Exposed aromatic rings and charged side chains ask different things of a binder. The rings offer nonpolar surface to cover, while the charges need either water or a polar partner. The site considered here, on a nucleic acid-binding protein from an unclassified Streptomyces, mixes the two, with tryptophans and leucines lying among arginines and lysines.

Target sequence: MAATYDFPSDLLAGQEELHQVRAELLALLKRLPWSVEPLDGFSDTGGWRKVERPASPGWTSDEQAEVEKLRQRERELAVFVSGHRFWSEVAPPETVDARMRLKHAHEAPGPDPA

The starting design was a helical minibinder of 84 residues: GEKEREKVVKKIAKVIVKFIKFEGPNLSKSEEKLMEEIARIVLRNLSDDKLEEIYFNNKFNPKGISLLQIQEIADEVMEAFAKQ

Predicted structure:
């Protein structure tokens, strides 16, 4: 028997916006260098495995501001979703299931995004 | 070798659980321990290249793509936990 939850509309909307902000963040971060600060390239053999990275020019101030704007919105939405009073109505054994159901509520059956 | 890999697994598993707790389930102490154990299993099953990528990104750019990688693993861990 699959559990179902009647999520409030503001919680559903908040989770949907959180998903969109995170998708936007991922797309942006994939276009940016691997480090915020300018760094020389390196070959690290002192860690668990050999790691090589090219030199990074770092992020421009405009890029840092763009990421921070999205990160701030992400934090606001995450706090709103995680702190919603709906969760006080969910029996403790079901809490993780309920949160996973919310995360998938906006999804229709079908292919995953590429 | 394997001991160093396991240290990385343990470090990242704690990051995973911290992220899960931030997203909001109120976990009992026993649930938290189970969540961490599941996270270690998921991380152990990653390829060496993927695990090192996550570790490196967490170490050198914790506010960048590392958070999205952590979120992705956390979702897998929560899914596995919910199926217990």
């Amino acid at each position: 028997m699959a559990a179902t939850y009647d999520f409030p509309s503001d919680l559903l909307a908040g989770q949907e916006e959180l998903h969109q902000v995170r998708a936007e963040l991922l797309a942006l971060l994939k276009r940016l260098p691997w480090s915020v600060e300018p760094l020389d390239g390196f070959s690290d053999t002192g860690g668990w495995r050999k790691v090589e990275r090219p030199a990074s020019p770092g992020w421009t101030s405009d890029e840092q501001a763009e990421v921070e704007k999205l990160r701030q919105r992400e934090r606001e939405l995450a706090v709103f979703v995680s702190g919603h009073r709906f969760w006080s109505e969910v029996a403790p054994p079901e809490t993780v299931d309920a949160r996973m159901r919310l995360k998938h509520a906006h999804e229709a059956p079908g292919p995953d995004p590429a | 070798g394997e001991k160093e890999r396991e240290k990385v697994v343990k470090k990242i598993a704690k990051v995973i659980v911290k992220f899960i707790k931030f997203e909001g389930p109120n976990l009992s102490k026993s649930e938290e321990k189970l969540m961490e154990e599941i996270a270690r299993i998921v991380l152990r099953n990653l390829s060496d290249d993927k695990l090192e990528e996550i570790y490196f990104n967490n170490k050198f750019n914790p506010k960048g793509i590392s958070l999205l990688q952590i979120q992705e693993i956390a979702d897998e861990v929560m899914e596995a936990f919910a199926k217990q």

All structures and binding effects described here were computed rather than measured.

## Design 1: E23D, L51M, F60D, E79Q

The model predicted greatly impaired binding for E23D, L51M, F60D and E79Q together. In the starting design, binder E23 formed salt bridges with target R22 and K103, and binder L51 lay against target W48. Aspartate keeps glutamate's charge but has less reach, which may have strained those bridges. The variant could not be placed reliably on the target, however, and no single replacement could be blamed.

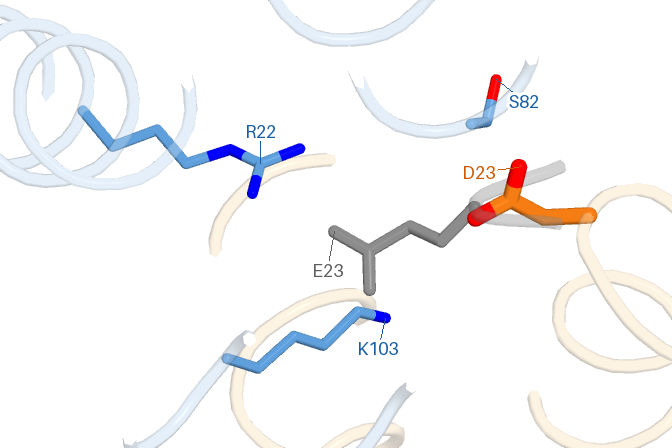
E23D near target R22, S82 and K103, with the old side chain gray, the new one orange and target residues blue. These views use one predicted model apiece and draw its polar contacts as dashes; only those that persist from model to model count as bonds in the text.

## Design 2: F22Y, G24D, F56W, G64F

Combining F22Y, G24D, F56W and G64F was predicted to disfavor binding. Binder F56, on helix 3, had nestled among target W34, F42, V51 and R53, where tryptophan may have fitted less well. Replacing two loop glycines could also have restricted the binder's backbone. No dependable bound structure emerged to check either idea, and the starting design remained the current lead.

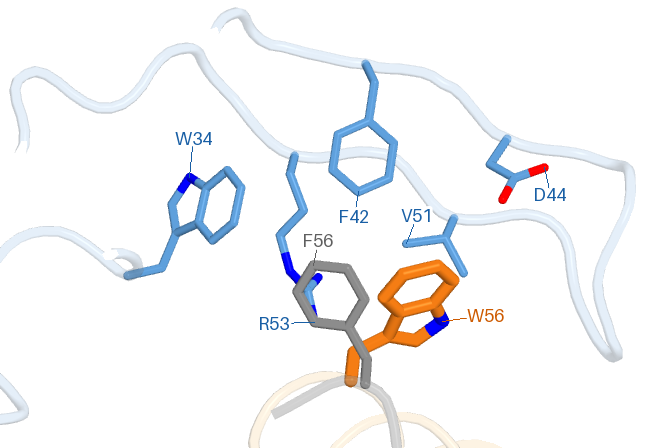
F56W among target W34, F42, D44, V51 and R53.

## Design 3: E23D, L51M, E52L, E79I

Relative to the current lead, a design with E23D, L51M, E52L and E79I was expected to bind far worse. Binder E52 had rested against target W48, R49 and V51, so leucine removed a negative charge beside an arginine. E23D and L51M had also appeared in design 1, which cast suspicion on them without isolating either. The new contacts were too uncertain to read.

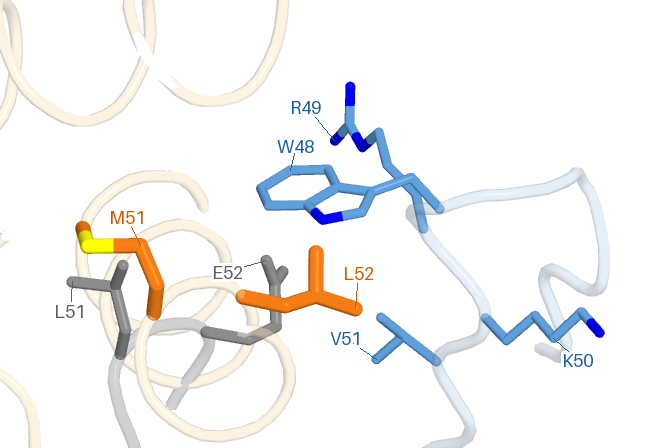
E52L and L51M beside target W48, R49, K50 and V51.

## Design 4: D48E

Modelling D48E alone gave essentially unaltered binding, and it was not kept. Binder D48 had touched target W48 and R49 and formed a salt bridge with the arginine. The longer glutamate still touched both, but exchanged the bridge for a hydrogen bond to W48 and a backbone hydrogen bond with R49. The gains and the loss may have roughly cancelled.

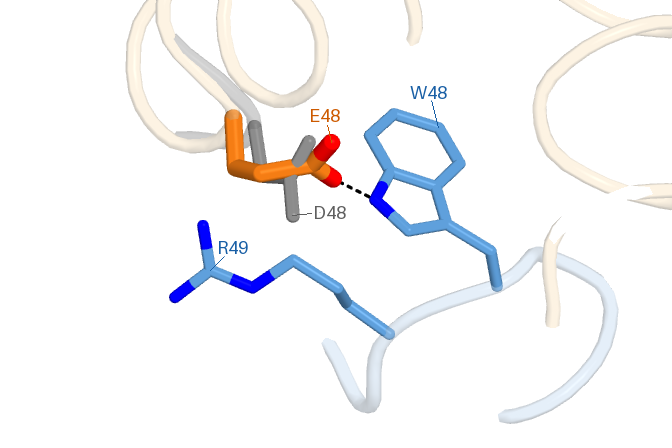
D48E next to target W48 and R49.

## Design 5: G24N

G24N, in the loop after the binder's first helix, favored binding in the model and became the current lead. Glycine had only grazed target S82 and R99, whereas asparagine lay against R99 and hydrogen-bonded to it. An amide oxygen is a good acceptor for arginine, which plausibly explains the gain. Elsewhere, binder E52 acquired a salt bridge with target R53, while binder P25 lost contact with target R99.

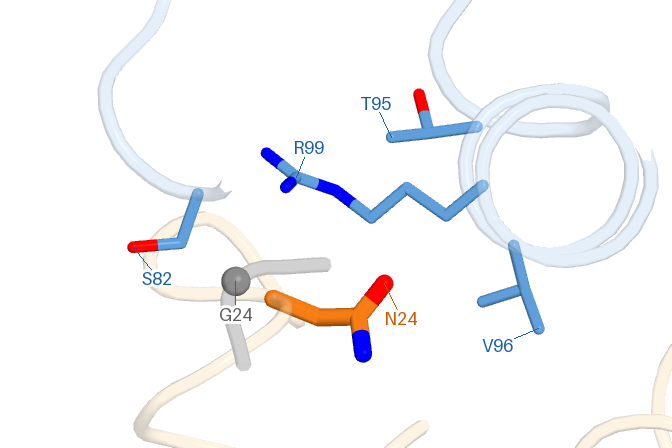
G24N with target S82, T95, V96 and R99.

## Design 6: E23R, D48I, E79D, A82M

Against the current lead, E23R, D48I, E79D and A82M together were predicted to bind far worse. Binder E23 had paired with target K103, and binder D48 had sat against target R49. Reversing one charge and erasing the other probably made a poorer match for these basic residues, though the model settled on no clear complex.

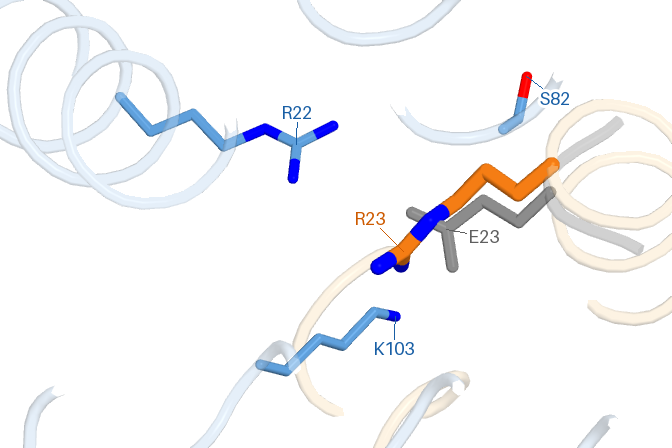
E23R overlaid on the earlier design's pose, near target R22, S82 and K103.

## Design 7: F56Y, I65E

The computed result for F56Y with I65E was impaired binding. Binder Y56 gained a hydrogen bond to target D44 and still met target F42 and V51, but lost the packing against W34 and R53. Binder position 65 traded nonpolar contact with target L26 for a salt bridge with target K30. Polar groups must shed water to pair up, so the new bonds may not have repaid the lost packing.

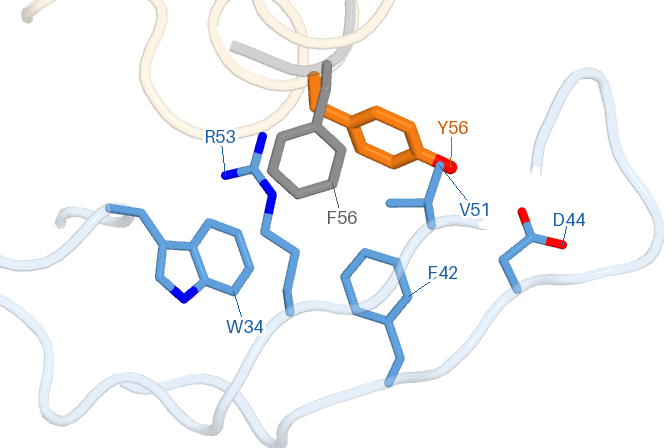
F56Y surrounded by target W34, F42, D44, V51 and R53.

## Design 8: E4W, D49E, L68Y, A82Y

The replacements E4W, D49E, L68Y and A82Y strongly disfavored predicted binding. Binder L68 had fitted against target R22, L25 and L26, while binder E4 and A82 had met target W48 and D97, respectively. Bulky rings may have crowded these places, and lengthening binder D49 could have disturbed its salt bridge with target R49. Without a trustworthy bound structure, both ideas remained conjecture.

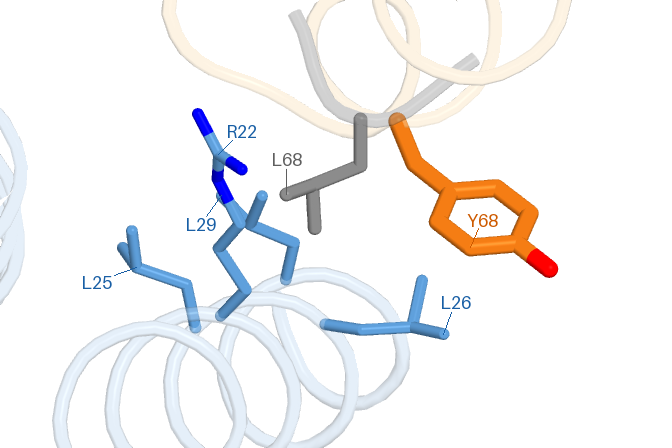
L68Y beside target R22, L25, L26 and L29.

## Design 9: R5Q, E23K, D49Q, E52A

Compared with the current lead, the variant carrying R5Q, E23K, D49Q and E52A was expected to bind much more weakly. Binder E23, D49 and E52 had formed salt bridges with target K103, R49 and R53, respectively, and binder R5 had leaned on target W48. Losing all those acids at once is a likely cause, although the variant's position on the target was unresolved.

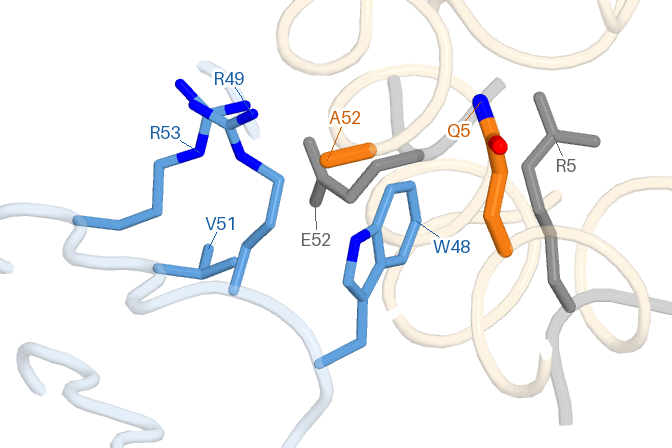
E52A and R5Q with target W48, R49, V51 and R53.

## Design 10: L51D, F60L

For L51D with F60L, the model indicated severely impaired binding. Binder L51 had helped cover target W48, and binder F60 had rested on target W34 and F42. Aspartate is a poor cover for an aromatic face, and leucine lacks phenylalanine's broad ring. Either replacement could have mattered, and there was no convincing complex to help distinguish them.

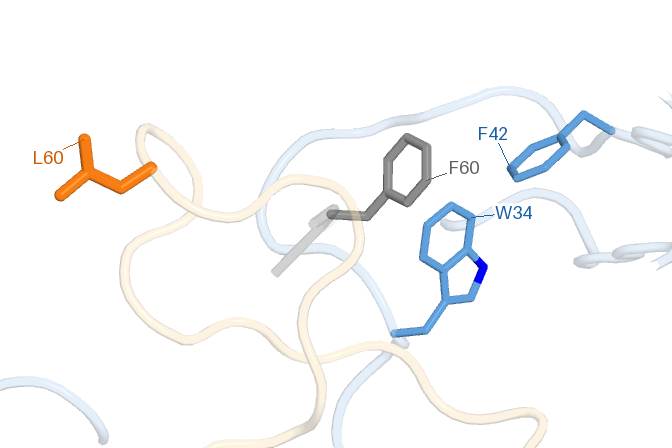
F60L superimposed on the earlier design's pose, beside target W34 and F42.

## Design 11: E23Y, L51E, L68V, E79S

Together, E23Y, L51E, L68V and E79S weighed heavily against binding in the prediction. They removed an acid paired with target K103, put a charge where leucine had met target W48, and shortened the side chain facing target R22, L25 and L26. Each was a plausible liability, but the bound arrangement was too uncertain to say more.

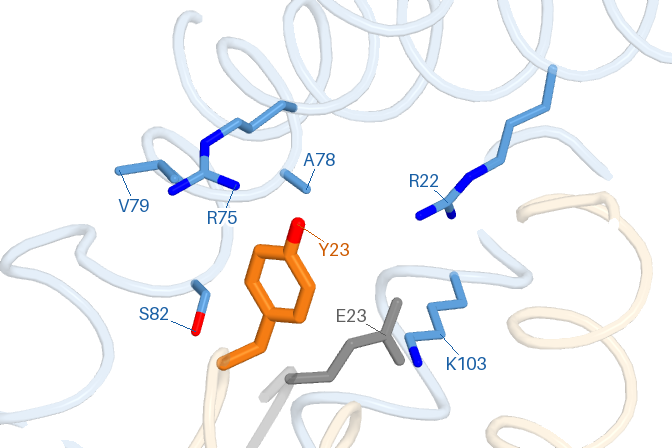
E23Y near target R22, R75, A78, V79, S82 and K103.

## Design 12: M35L

Relative to the current lead, M35L was predicted to bind worse. Methionine had reached from the binder's second helix to target V96, whereas leucine made no lasting contact with the target. Binder A82 also lost its packing against target D97. Since both methionine and leucine are hydrophobic, length and flexibility probably made the difference.

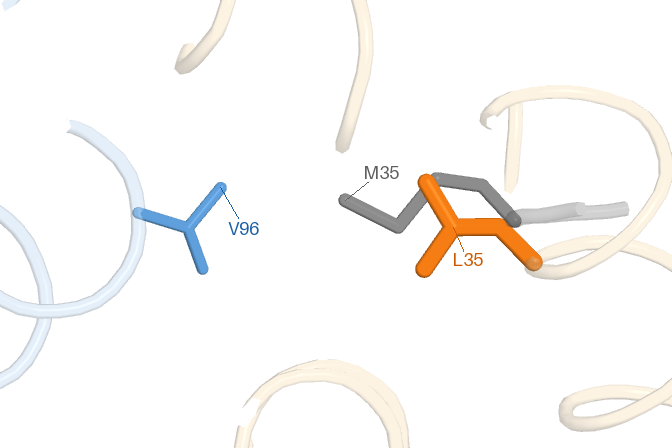
M35L with target V96.

## Design 13: N26D, K63N

The model returned greatly improved binding for N26D with K63N, and both joined G24N in the current lead. Binder N26 had lacked a steady partner, but aspartate formed a salt bridge with target R99 and both touched and hydrogen-bonded to target T95. Binder K63 had only brushed target R71. Asparagine there hydrogen-bonded to the backbone of target W34, tucked against W34 and W59, and made a backbone hydrogen bond with R71.

Nearby, binder P62 settled onto target W34 and S35, though some contacts disappeared, including the bond from binder N61 to the W34 backbone. Adding an acid and removing a lysine near arginines may both have helped, but their shares could not be separated.

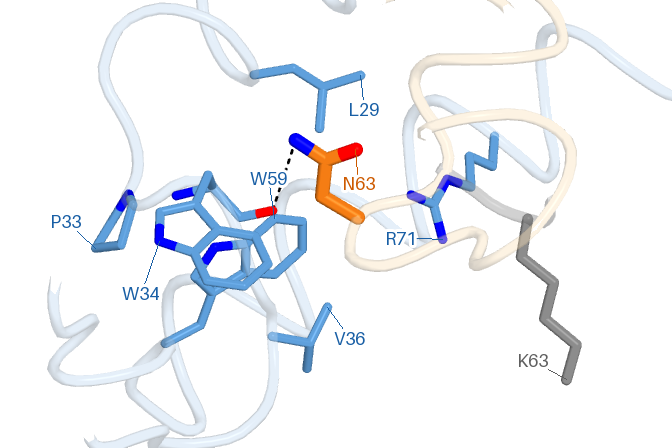
K63N, with the old binder laid onto the new pose, among target L29, P33, W34, V36, W59 and R71.

## Design 14: R5F, N24V, L27I, E79A

Introducing R5F, N24V, L27I and E79A was computed to disfavor binding sharply. The first three positions kept similar contacts with target W48, R99 and V96, respectively. Binder E79, however, had hydrogen-bonded to target H104 and lain against target M100, and alanine lost the bond and scarcely reached M100. Packing of binder D26 on target T95 and binder P62 on target W34 also vanished. These losses may have outweighed gains elsewhere, such as binder F22 meeting target A78.

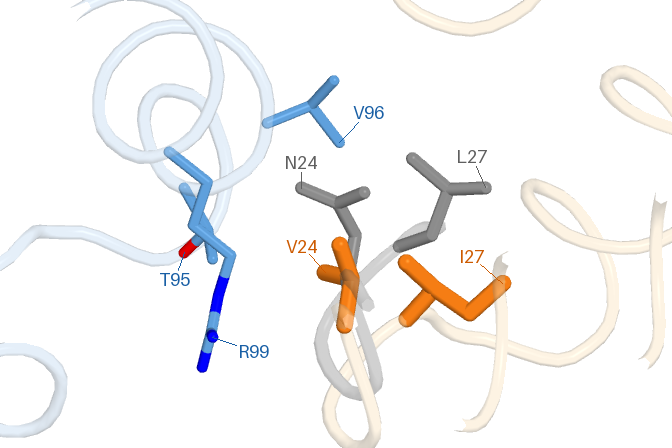
N24V and L27I near target T95, V96 and R99.

## Design 15: V8A

Set against the current lead, V8A was expected to bind less well. Alanine still touched target W48, but presumably covered less of the ring than valine had. Hydrogen bonds from binder D48 to target R49 and from binder N63 to target W34 were also lost, while binder F22 gained contact with target A78 and V79. Trimming one side chain may thus have shifted the wider interface.

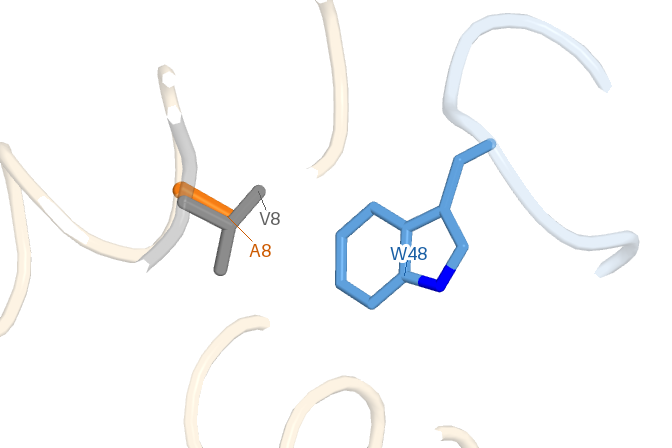
V8A beside target W48.

## Design 16: L27V, V42I, E79D, F81Y

Modelling L27V, V42I, E79D and F81Y gave improved binding, and all four were kept. Binder D79 preserved the contact with target M100 and the hydrogen bond to target H104, and added packing against that histidine. Binder Y81 met target V96 as phenylalanine had, and binder M78 regained contact with it. Binder V27 only skimmed V96, and binder I42 had no steady target partner. A snugger fit along helix 4 is possible, but these small differences do not clearly explain the gain.

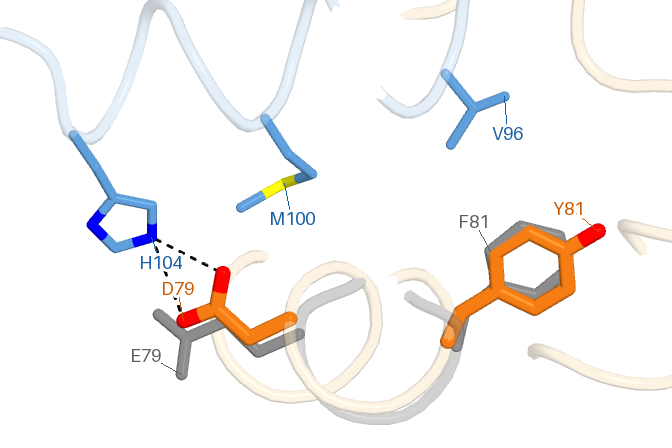
E79D and F81Y with target V96, M100 and H104.

## What the predictions favor

Design 16 was the best overall, with predicted binding far better than the starting design's and a confidently modelled interface. It carried G24N, N26D, L27V, V42I, K63N, E79D and F81Y.

Final sequence: GEKEREKVVKKIAKVIVKFIKFENPDVSKSEEKLMEEIARIILRNLSDDKLEEIYFNNKFNPNGISLLQIQEIADEVMDAYAKQ

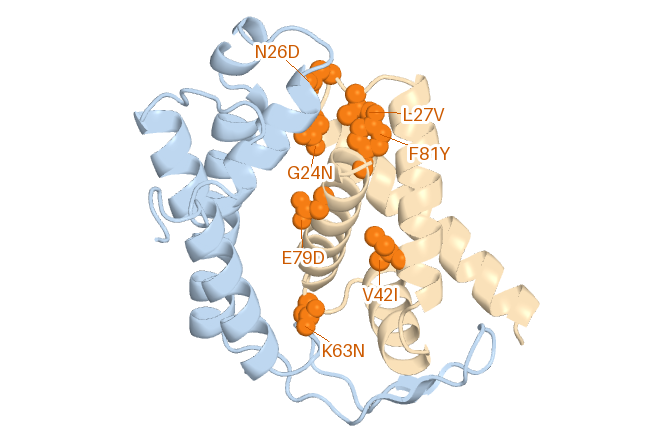
The whole final complex, with the target pale blue, the binder pale orange and side chains that differ from the start as orange spheres.

The predictions favor close nonpolar packing on the target's rings and aliphatic patches. Binder V8 and L51 covered target W48, flanked by binder E4 and R5, while binder phenylalanines 56 and 60 met the patch around target F42. Binder I65 and L68 lay on the target's leucines, and binder M35, M78 and Y81 gathered around target V96. Single replacements supported valine over alanine at position 8 and methionine over leucine at position 35.

Around that packing, they favor acids facing the target's basic residues: binder E23 and D75 for K103, D26 for R99, D49 for R49 and E52 for R53. Binder position 48 accepted either acid, and an acid at position 79 could hydrogen-bond to target H104. Small polar side chains suited the binder's loops, with N24 supported on its own and D26 and N63 as a pair.

The predictions argue against replacing binder E23, putting charges at nonpolar positions 51 and 65, or adding several bulky rings at once. Those warnings come from combined replacements, so they apply more firmly to the overall pattern than to any one residue.